# A nanobody against the helical face of an Ensifer nodulation protein

The binder covers a helical surface of a nodulation protein from Ensifer. Glutamates and aspartates make this surface largely acidic, while leucines and a phenylalanine supply a hydrophobic patch among the charges. The binder is a 124-residue nanobody (VHH).

Target sequence: METQSRGGLKNDGLQAALRRFPDKPLRIRQLMLGSESFRGLCEDLALAERALATIDTFEADVREERRREFEELIVSLADELNQFLT

Starting nanobody: QVQLQESGGGLVQAGGSLRLSCATSTHGFRGILMAWFRQAPGKEREFVAVLNRIDDSTDYANSVKNRFTISRDNAKNTVYLQMNSLKPEDTAVYYCAASKRSFRPRDEGSYSNWGQGTQVTVSS

Modelled complex:
């Protein structure tokens, strides 16, 4: 049986979850291993955060609309993350 | 709620081209994924193409790869499906769909927002 998983060190999704729930690191790691839906949620959260962090790559005339969209998305994804963990 | 409206369907001879458009409302969140699905009479709805609006990555069903191109206008809320080298087998109602999540982008169950569909008919 071969494994090629190296996820913890390079996993932006894992780090996004850990930043928001630093008091539940074991539970987060268990869900990352056992739930495809949880992994996807964390990856989407990390993607949205990166997009917001690099908002200046968007054309000036749509930048504020995109910022608002990413902020709304992040709130929604963070709420789903919270529901998994509580 | 995001409203989706397809246009651009019609009748075309085999070998021809059509471009479909999916307009989204300017209100509300547009989602991470925008996708096209199609349904021929008597068949299940099937995945055609998907665009991730955040990183512009794309994916295609094997049956349409290299013939169809999904794209978007960065300044407008419109996603396109350019369909070239059309075959009678491409005859279907084409649907635009959106998802707030990128999970399972080829699965129709991942999409909660759907347009009404536009008919494409390819004659031999």
């Amino acid at each position: 049986m071969e494994t090629q998983s190296r996820g913890g060190l390079k996993n932006d999704g894992l780090q996004a979850a850990l930043r928001r729930f630093p008091d539940k690191p074991l539970r987060i790691r268990q869900l990352m291993l056992g739930s495809e839906s949880f992994r996807g949620l964390c990856e989407d959260l990390a993607l949205a955060e990166r997009a917001l962090a690099t908002i200046d790559t968007f054309e000036a005339d749509v930048r504020e609309e995109r910022r608002r969209e990413f902020e709304e998305l992040i709130v929604s994804l963070a709420d789903e993350l919270n529901q998994f963990l509580t | 709620q995001v409203q989706l409206q397809e246009s651009g369907g019609g009748l075309v001879q085999a070998g021809g081209s059509l471009r479909l458009s999916c307009a989204t409302s300017t209100h509300g969140f547009r989602g991470i994924l925008m996708a096209w699905f199609r349904q021929a009479p008597g068949k299940e709805r099937e995945f055609v193409a998907v665009l991730n609006r955040i990183d512009d990555s794309t994916d295609y069903a094997n049956s349409v790869k290299n013939r169809f191109t999904i794209s978007r206008d960065n300044a407008k809320n419109t996603v396109y499906l350019q369909m070239n080298s059309l075959k009678p087998e491409d005859t279907a109602v084409y649907y635009c769909a959106a998802s707030k999540r990128s999970f399972r982008p080829r699965d129709e169950g991942s999409y909660s927002n759907w347009g009404q569909g536009t008919q494409v008919t390819v004659s031999s």

Residues are numbered sequentially along each chain, without an antibody numbering scheme. All structures and changes in binding described here are predictions, and none has been measured. Each design is compared with the baseline, the best design up to that point, which is initially the starting nanobody. Substitutions are always in the binder.

In the starting model, the binder's CDR1 and CDR2 lie against target L47, F70 and L73 and form salt bridges with target E65 and E69. CDR3 reaches target E36, S37, L41, D44 and E80.

## The loops around target E36, D44 and E69

Design 1, G28P/N52V/R104A, ranks worse than the baseline. Binder G28 and N52 only graze the target, and their replacements make no lasting contact. Alanine cannot keep the salt bridge from R104 in CDR3 to target E36. Binder F29 and R30 also lose target E69, and I54 loses target F70, so the cost may be spread across the loops.

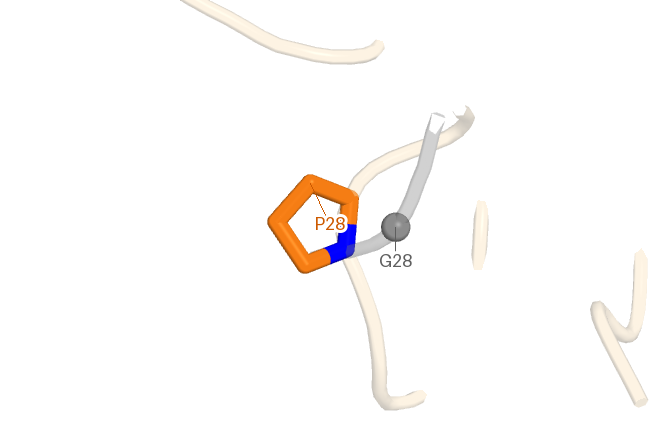
G28P has no target residue close enough to draw; close-ups show the old side chain in gray, the new one in orange and target residues in blue. These views use one predicted model apiece and draw its polar contacts as dashes; some don't hold up in repeat predictions, and the text doesn't count them.

Design 2, F29P/I32L/R101S, is predicted to impair binding severely. In the baseline's CDR1, F29 rests against target E69 and L73, and I32 against D44 and L73. Binder R101 hydrogen-bonds to the backbone of target S37, lies along L41 and pairs with D44 and E80. Serine lacks that reach and charge, but the variant cannot be placed reliably, so its contacts are unknown.

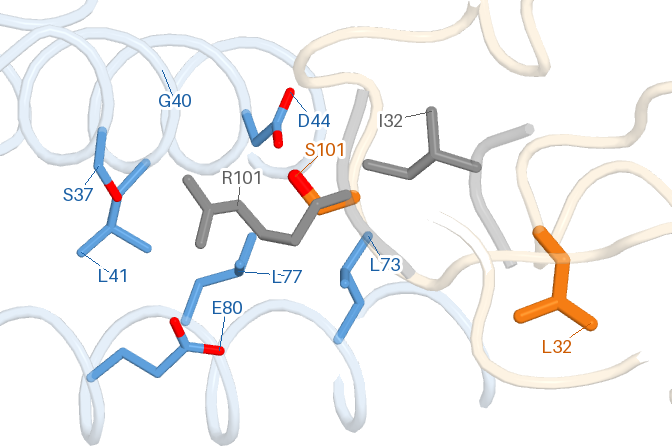
R101S and I32L, with the variant laid onto the earlier pose, near target L41, D44, L73 and E80.

Design 3, R30H/R53N/S102K, ranks far worse, and its position on the target is uncertain. It removes the salt bridges from binder R30 to target E65 and E69, and from R53 to E69. It also replaces S102, whose backbone and side chain hydrogen-bond to target D44. Lysine complements an aspartate in charge but may be too long for this close fit.

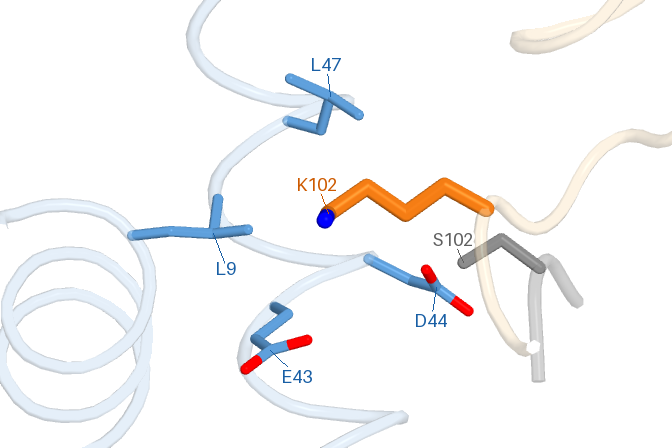
S102K beside target E43, D44 and L47.

Design 4, I32L/F103E, is computed to be strongly unfavorable and yields no dependable complex. Binder F103 lies against target E36 and S37, where a glutamate could be repelled. Leucine also changes the shape of the side chain facing target D44 and L73, so either substitution could be responsible.

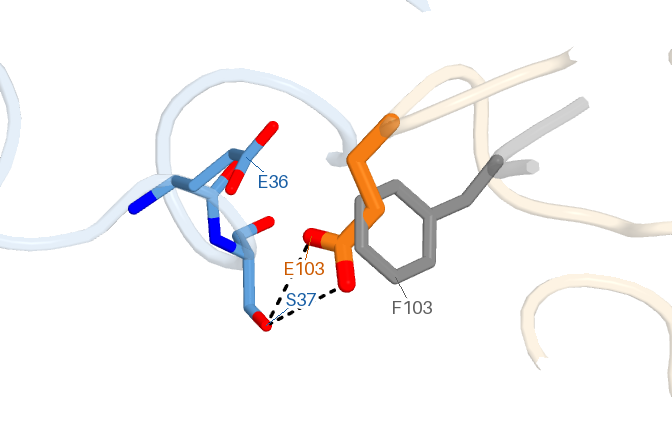
F103E beside target E36 and S37.

## The hydrophobic patch and its rim

Design 5, I54E/R101K, is predicted to impair binding. Binder I54, in CDR2, normally sits against target L47 and F70. The nanobody now docks differently, with E54 still touching L47 and forming a salt bridge to target R6. Binder K101 merely brushes target L73, so retaining the positive charge does not retain the arginine's contacts.

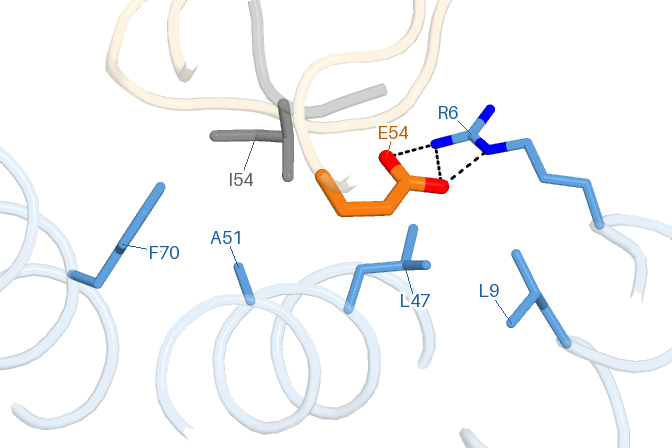
I54E among target R6, L47 and F70.

Design 6, I32K/S102Q/R104N, ranks far worse. No trustworthy placement emerges. It puts a charge beside hydrophobic target L73, lengthens the side chain bonded to D44 and removes the salt bridge to E36, and any of these could matter.

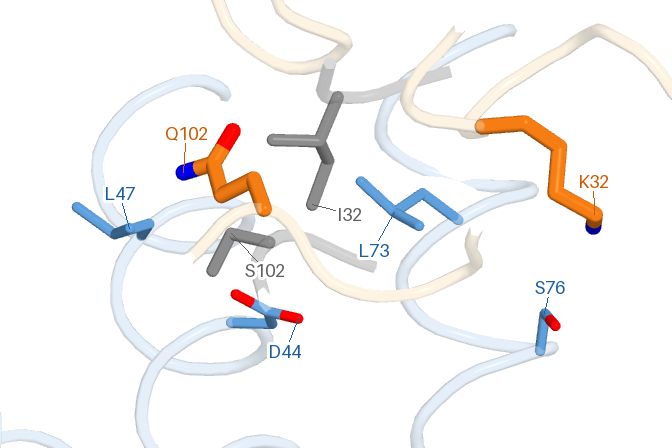
S102Q and I32K near target D44, L47 and L73.

Design 7, R30F/R53K, ranks about level with the baseline, which stays unchanged. Binder F30 leans against target E69 in place of the arginine's salt bridges, and K53 has no persistent contact. Both arginines were also near positively charged target R66, so relief of that repulsion may offset the lost attraction.

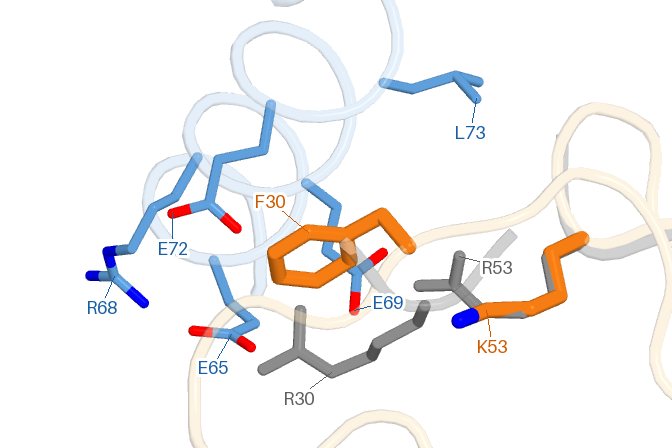
R30F and R53K, with the old binder laid onto the new pose, near target E65, E69 and E72.

Design 8, I32S/S102H/F103N, is computed to be unfavorable. Binder S32 hydrogen-bonds to target D44, H102 bonds to E43 and D44, and N103 touches E36. The nanobody moves, bringing I54 against target D44 and pairing binder D56 with target R66 and framework R72 with target E69. However, F29 leaves target E69 and L73, and R101 loses its bond to the S37 backbone. New polar contacts do not guarantee a better prediction.

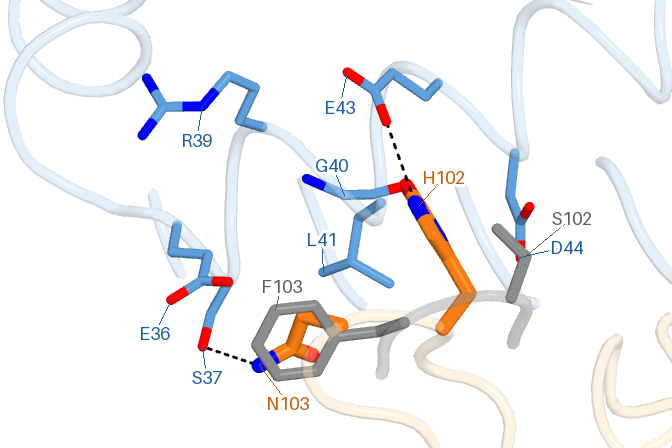
S102H and F103N near target E36, S37, E43 and D44.

Design 9, F29Y/I54N/S102R, is predicted to impair binding greatly, and the docking is unresolved. Tyrosine adds a hydroxyl to the ring beside target E69 and L73. The likelier costs are a polar asparagine facing target L47 and F70 and a long arginine replacing the serine at D44, though neither is tested alone.

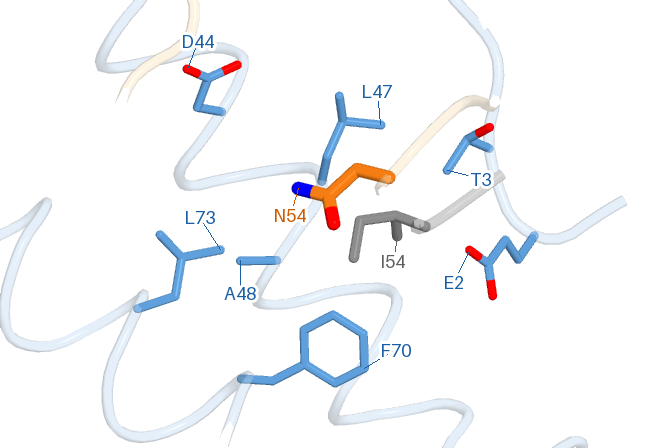
I54N near target D44, L47 and F70.

Design 10, I54Y/F103V/R104G, ranks worse. Binder Y54 keeps target L47 and F70, adds A48 and L73, and hydrogen-bonds to the D44 backbone. A shift in position also pairs binder D56 with target R66, R72 with E69, and K100 with S76. But V103 and G104 no longer engage the target, and releasing E36 and S37 may outweigh these gains.

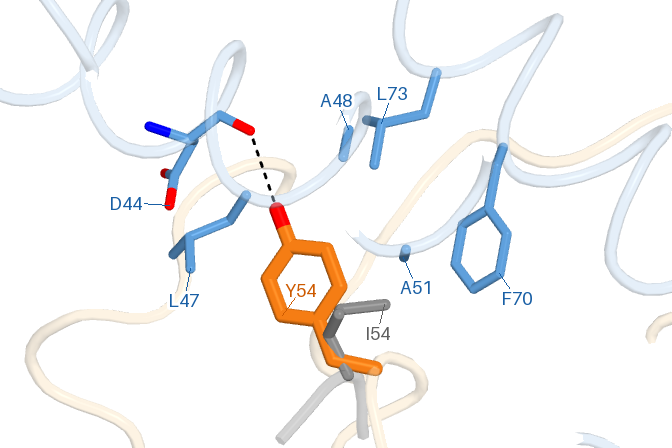
I54Y among target D44, L47, A48, F70 and L73.

Design 11, F29W/I54D/F103P, is computed to be highly unfavorable, with no credible binding geometry. It enlarges the ring beside target L73, points a negative charge at the L47 and F70 patch, and constrains the CDR3 backbone near E36. Their separate effects cannot be told apart.

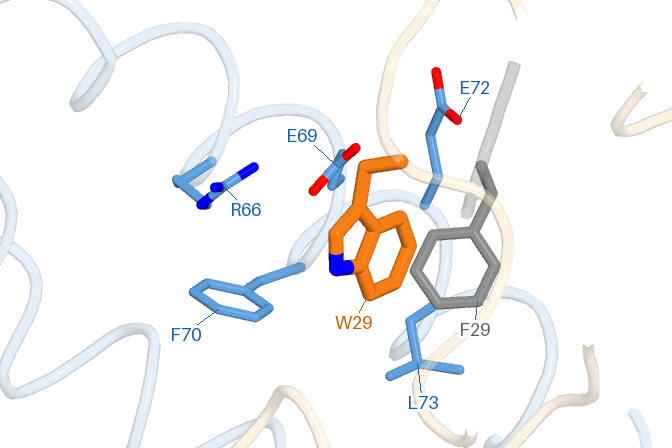
F29W, with the variant laid onto the earlier pose, near target E69, F70 and L73.

Design 12, I54Y/S102V/F103L, ranks far worse and cannot be docked with confidence. Tyrosine 54 finds room at target L47 in design 10, and leucine keeps a hydrophobic side chain for the site at E36. Valine lacks the hydroxyl that binder S102 offers to target D44, which makes it a plausible, unproven cause.

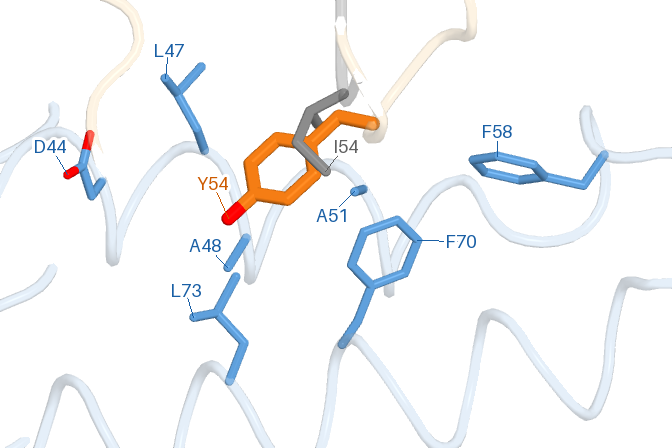
I54Y near target L47, A48, F70 and L73.

## CDR3 and CDR1 along target S37, D44 and L77

Design 13, R101F/S102A/F103R, is predicted to impair binding. Phenylalanine could cover target L41 but cannot reproduce the polar contacts of binder R101, and alanine has no hydroxyl for D44. Arginine at 103 could in principle pair with target E36, but the modelled complex is too uncertain to show this.

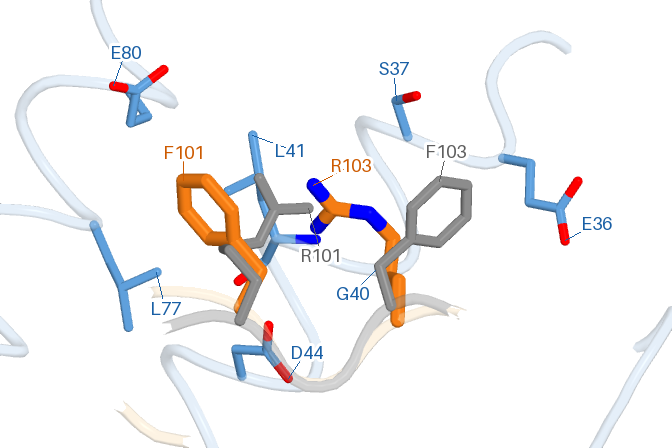
R101F and F103R near target E36, S37, L41 and E80.

Design 14, H27K/I32V, ranks better and becomes the baseline. Binder position 27 has no stable target contact before or after, although lysine may suit the acidic surface at a distance. The smaller V32 meets target L77 instead of D44 and L73, and may let the nanobody settle differently. Binder I54 trades target F70 for D44, D56 pairs with target R66, R72 pairs with target E69, and F29 leaves E69 and L73. Much of this also happens in design 8, so the movement alone does not explain the gain.

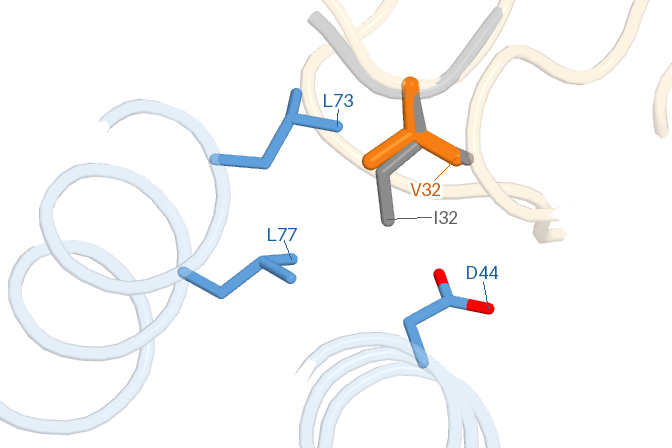
I32V, with the old binder laid onto the new pose, near target D44, L73 and L77.

Design 15, D55L/R101Y/F103L, is computed to be favorable, and its substitutions are carried forward. In the baseline's shifted position, binder R101 hydrogen-bonds to target S37 and lies along L41, without its original salt bridges. Tyrosine keeps both contacts and also rests against S37, which suggests that a ring with a polar tip fits here. Binder L103 retains target E36, while L55 removes a negative charge and lightly touches target R66.

Elsewhere, binder R53 gains a backbone hydrogen bond to target R66 and a contact with L73. Framework N74 bonds to target E69, and D56 loses its salt bridge. No single substitution can be given the credit.

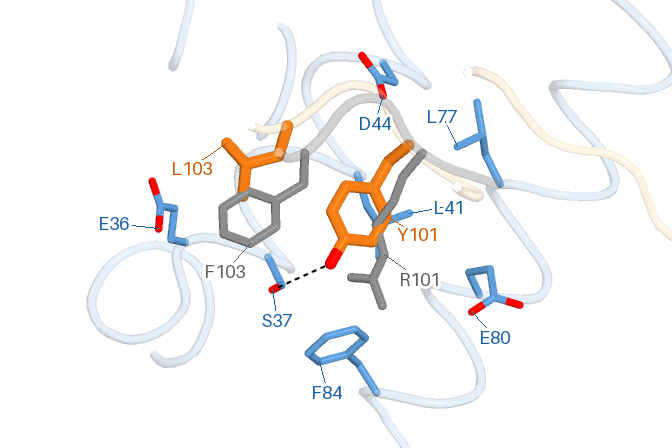
R101Y and F103L near target E36, S37, L41 and E80.

Design 16, M34S/S99Q/R104K, is predicted to improve binding and is the new baseline. Binder K104 preserves the salt bridge to target E36. Positions 34 and 99 do not hold the target in either form, so they may act through loop shape. Binder V32 gains target D44 and Y101 gains E80, while R53 loses L73. These changes only partly explain the result.

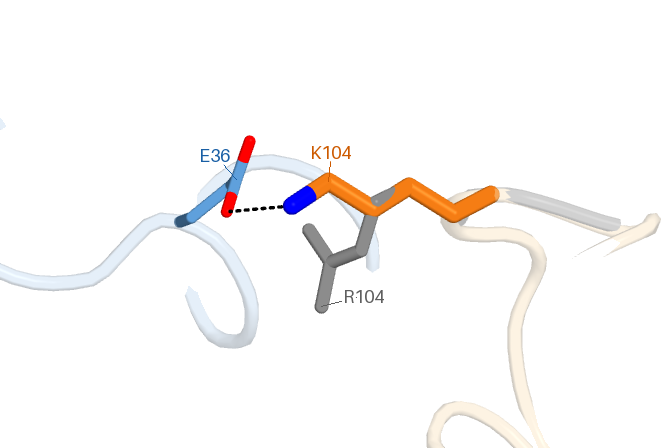
R104K beside target E36.

Design 17, Y101I/S102Y, ranks far worse, leaving no reliable model of the interface. Isoleucine probably cannot span target S37, L41 and E80 as binder Y101 does. Tyrosine at 102 retains a hydroxyl but carries it much farther from the backbone, which may spoil the fit to target D44.

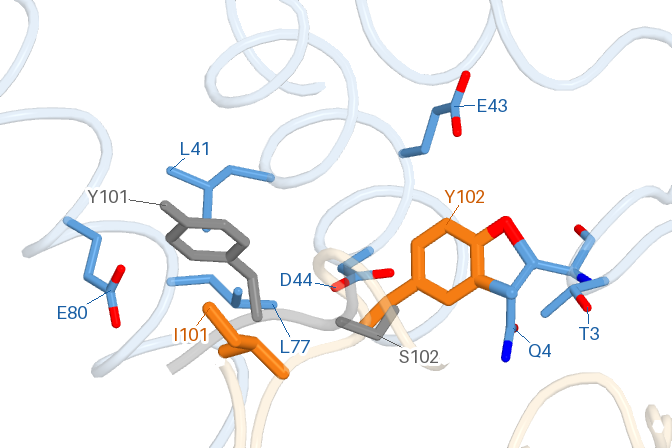
Y101I and S102Y near target L41, E43, D44 and E80.

Design 18, I54F/D56Y/Y101D, is computed to be very unfavorable, and its placement is doubtful. Binder I54 now sits against target D44, L47 and A48, with a backbone bond to R66, while D56 only skims R66. Aromatic rings may crowd this part of CDR2, and aspartate at 101 would put a negative charge near target E80.

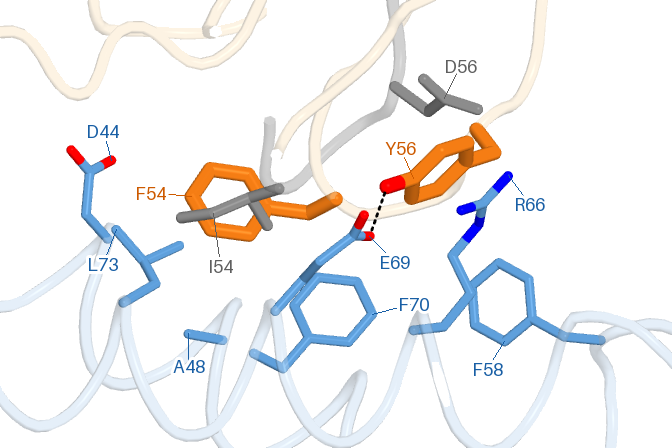
I54F and D56Y near target D44, A48, R66 and F70.

## What this target wants from a binder

The best design overall is design 16, which carries H27K/I32V/M34S/D55L/S99Q/R101Y/F103L/R104K. It ranks far better than the starting nanobody, and its interface is predicted with confidence.

Final nanobody: QVQLQESGGGLVQAGGSLRLSCATSTKGFRGVLSAWFRQAPGKEREFVAVLNRILDSTDYANSVKNRFTISRDNAKNTVYLQMNSLKPEDTAVYYCAAQKYSLKPRDEGSYSNWGQGTQVTVSS

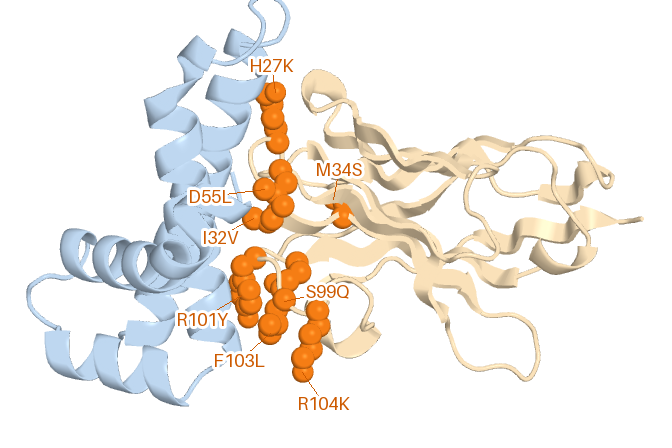
The final complex, with the target in pale blue, the binder in pale orange and side chains that differ from the start as orange spheres.

In CDR3, the predictions favor a tyrosine at 101 across target S37, L41 and E80, and a serine at 102 bonded to D44. They favor leucine or phenylalanine at 103 against target E36 and S37, and a positive side chain at 104 for E36. Binder K100 adds a salt bridge to target E80.

At the hydrophobic patch, they favor compact, branched side chains: valine at 32 against target D44 and L77, and isoleucine at 54 against D44, L47 and A48. On the acidic rim, binder R30 pairs with target E72, while binder R53, R72 and N74 engage target E69. Positions 30 and 53 appear more tolerant, since R30F/R53K makes little difference on the starting nanobody.

The predictions argue against replacing binder S102 or I54, removing the charge at 104, or placing acidic residues at 101 or 103. Every design that does so ranks worse, as does every design that replaces F29, although its original contacts are absent from the best model. Each of these designs combines several substitutions, so the advice for any one position remains an inference.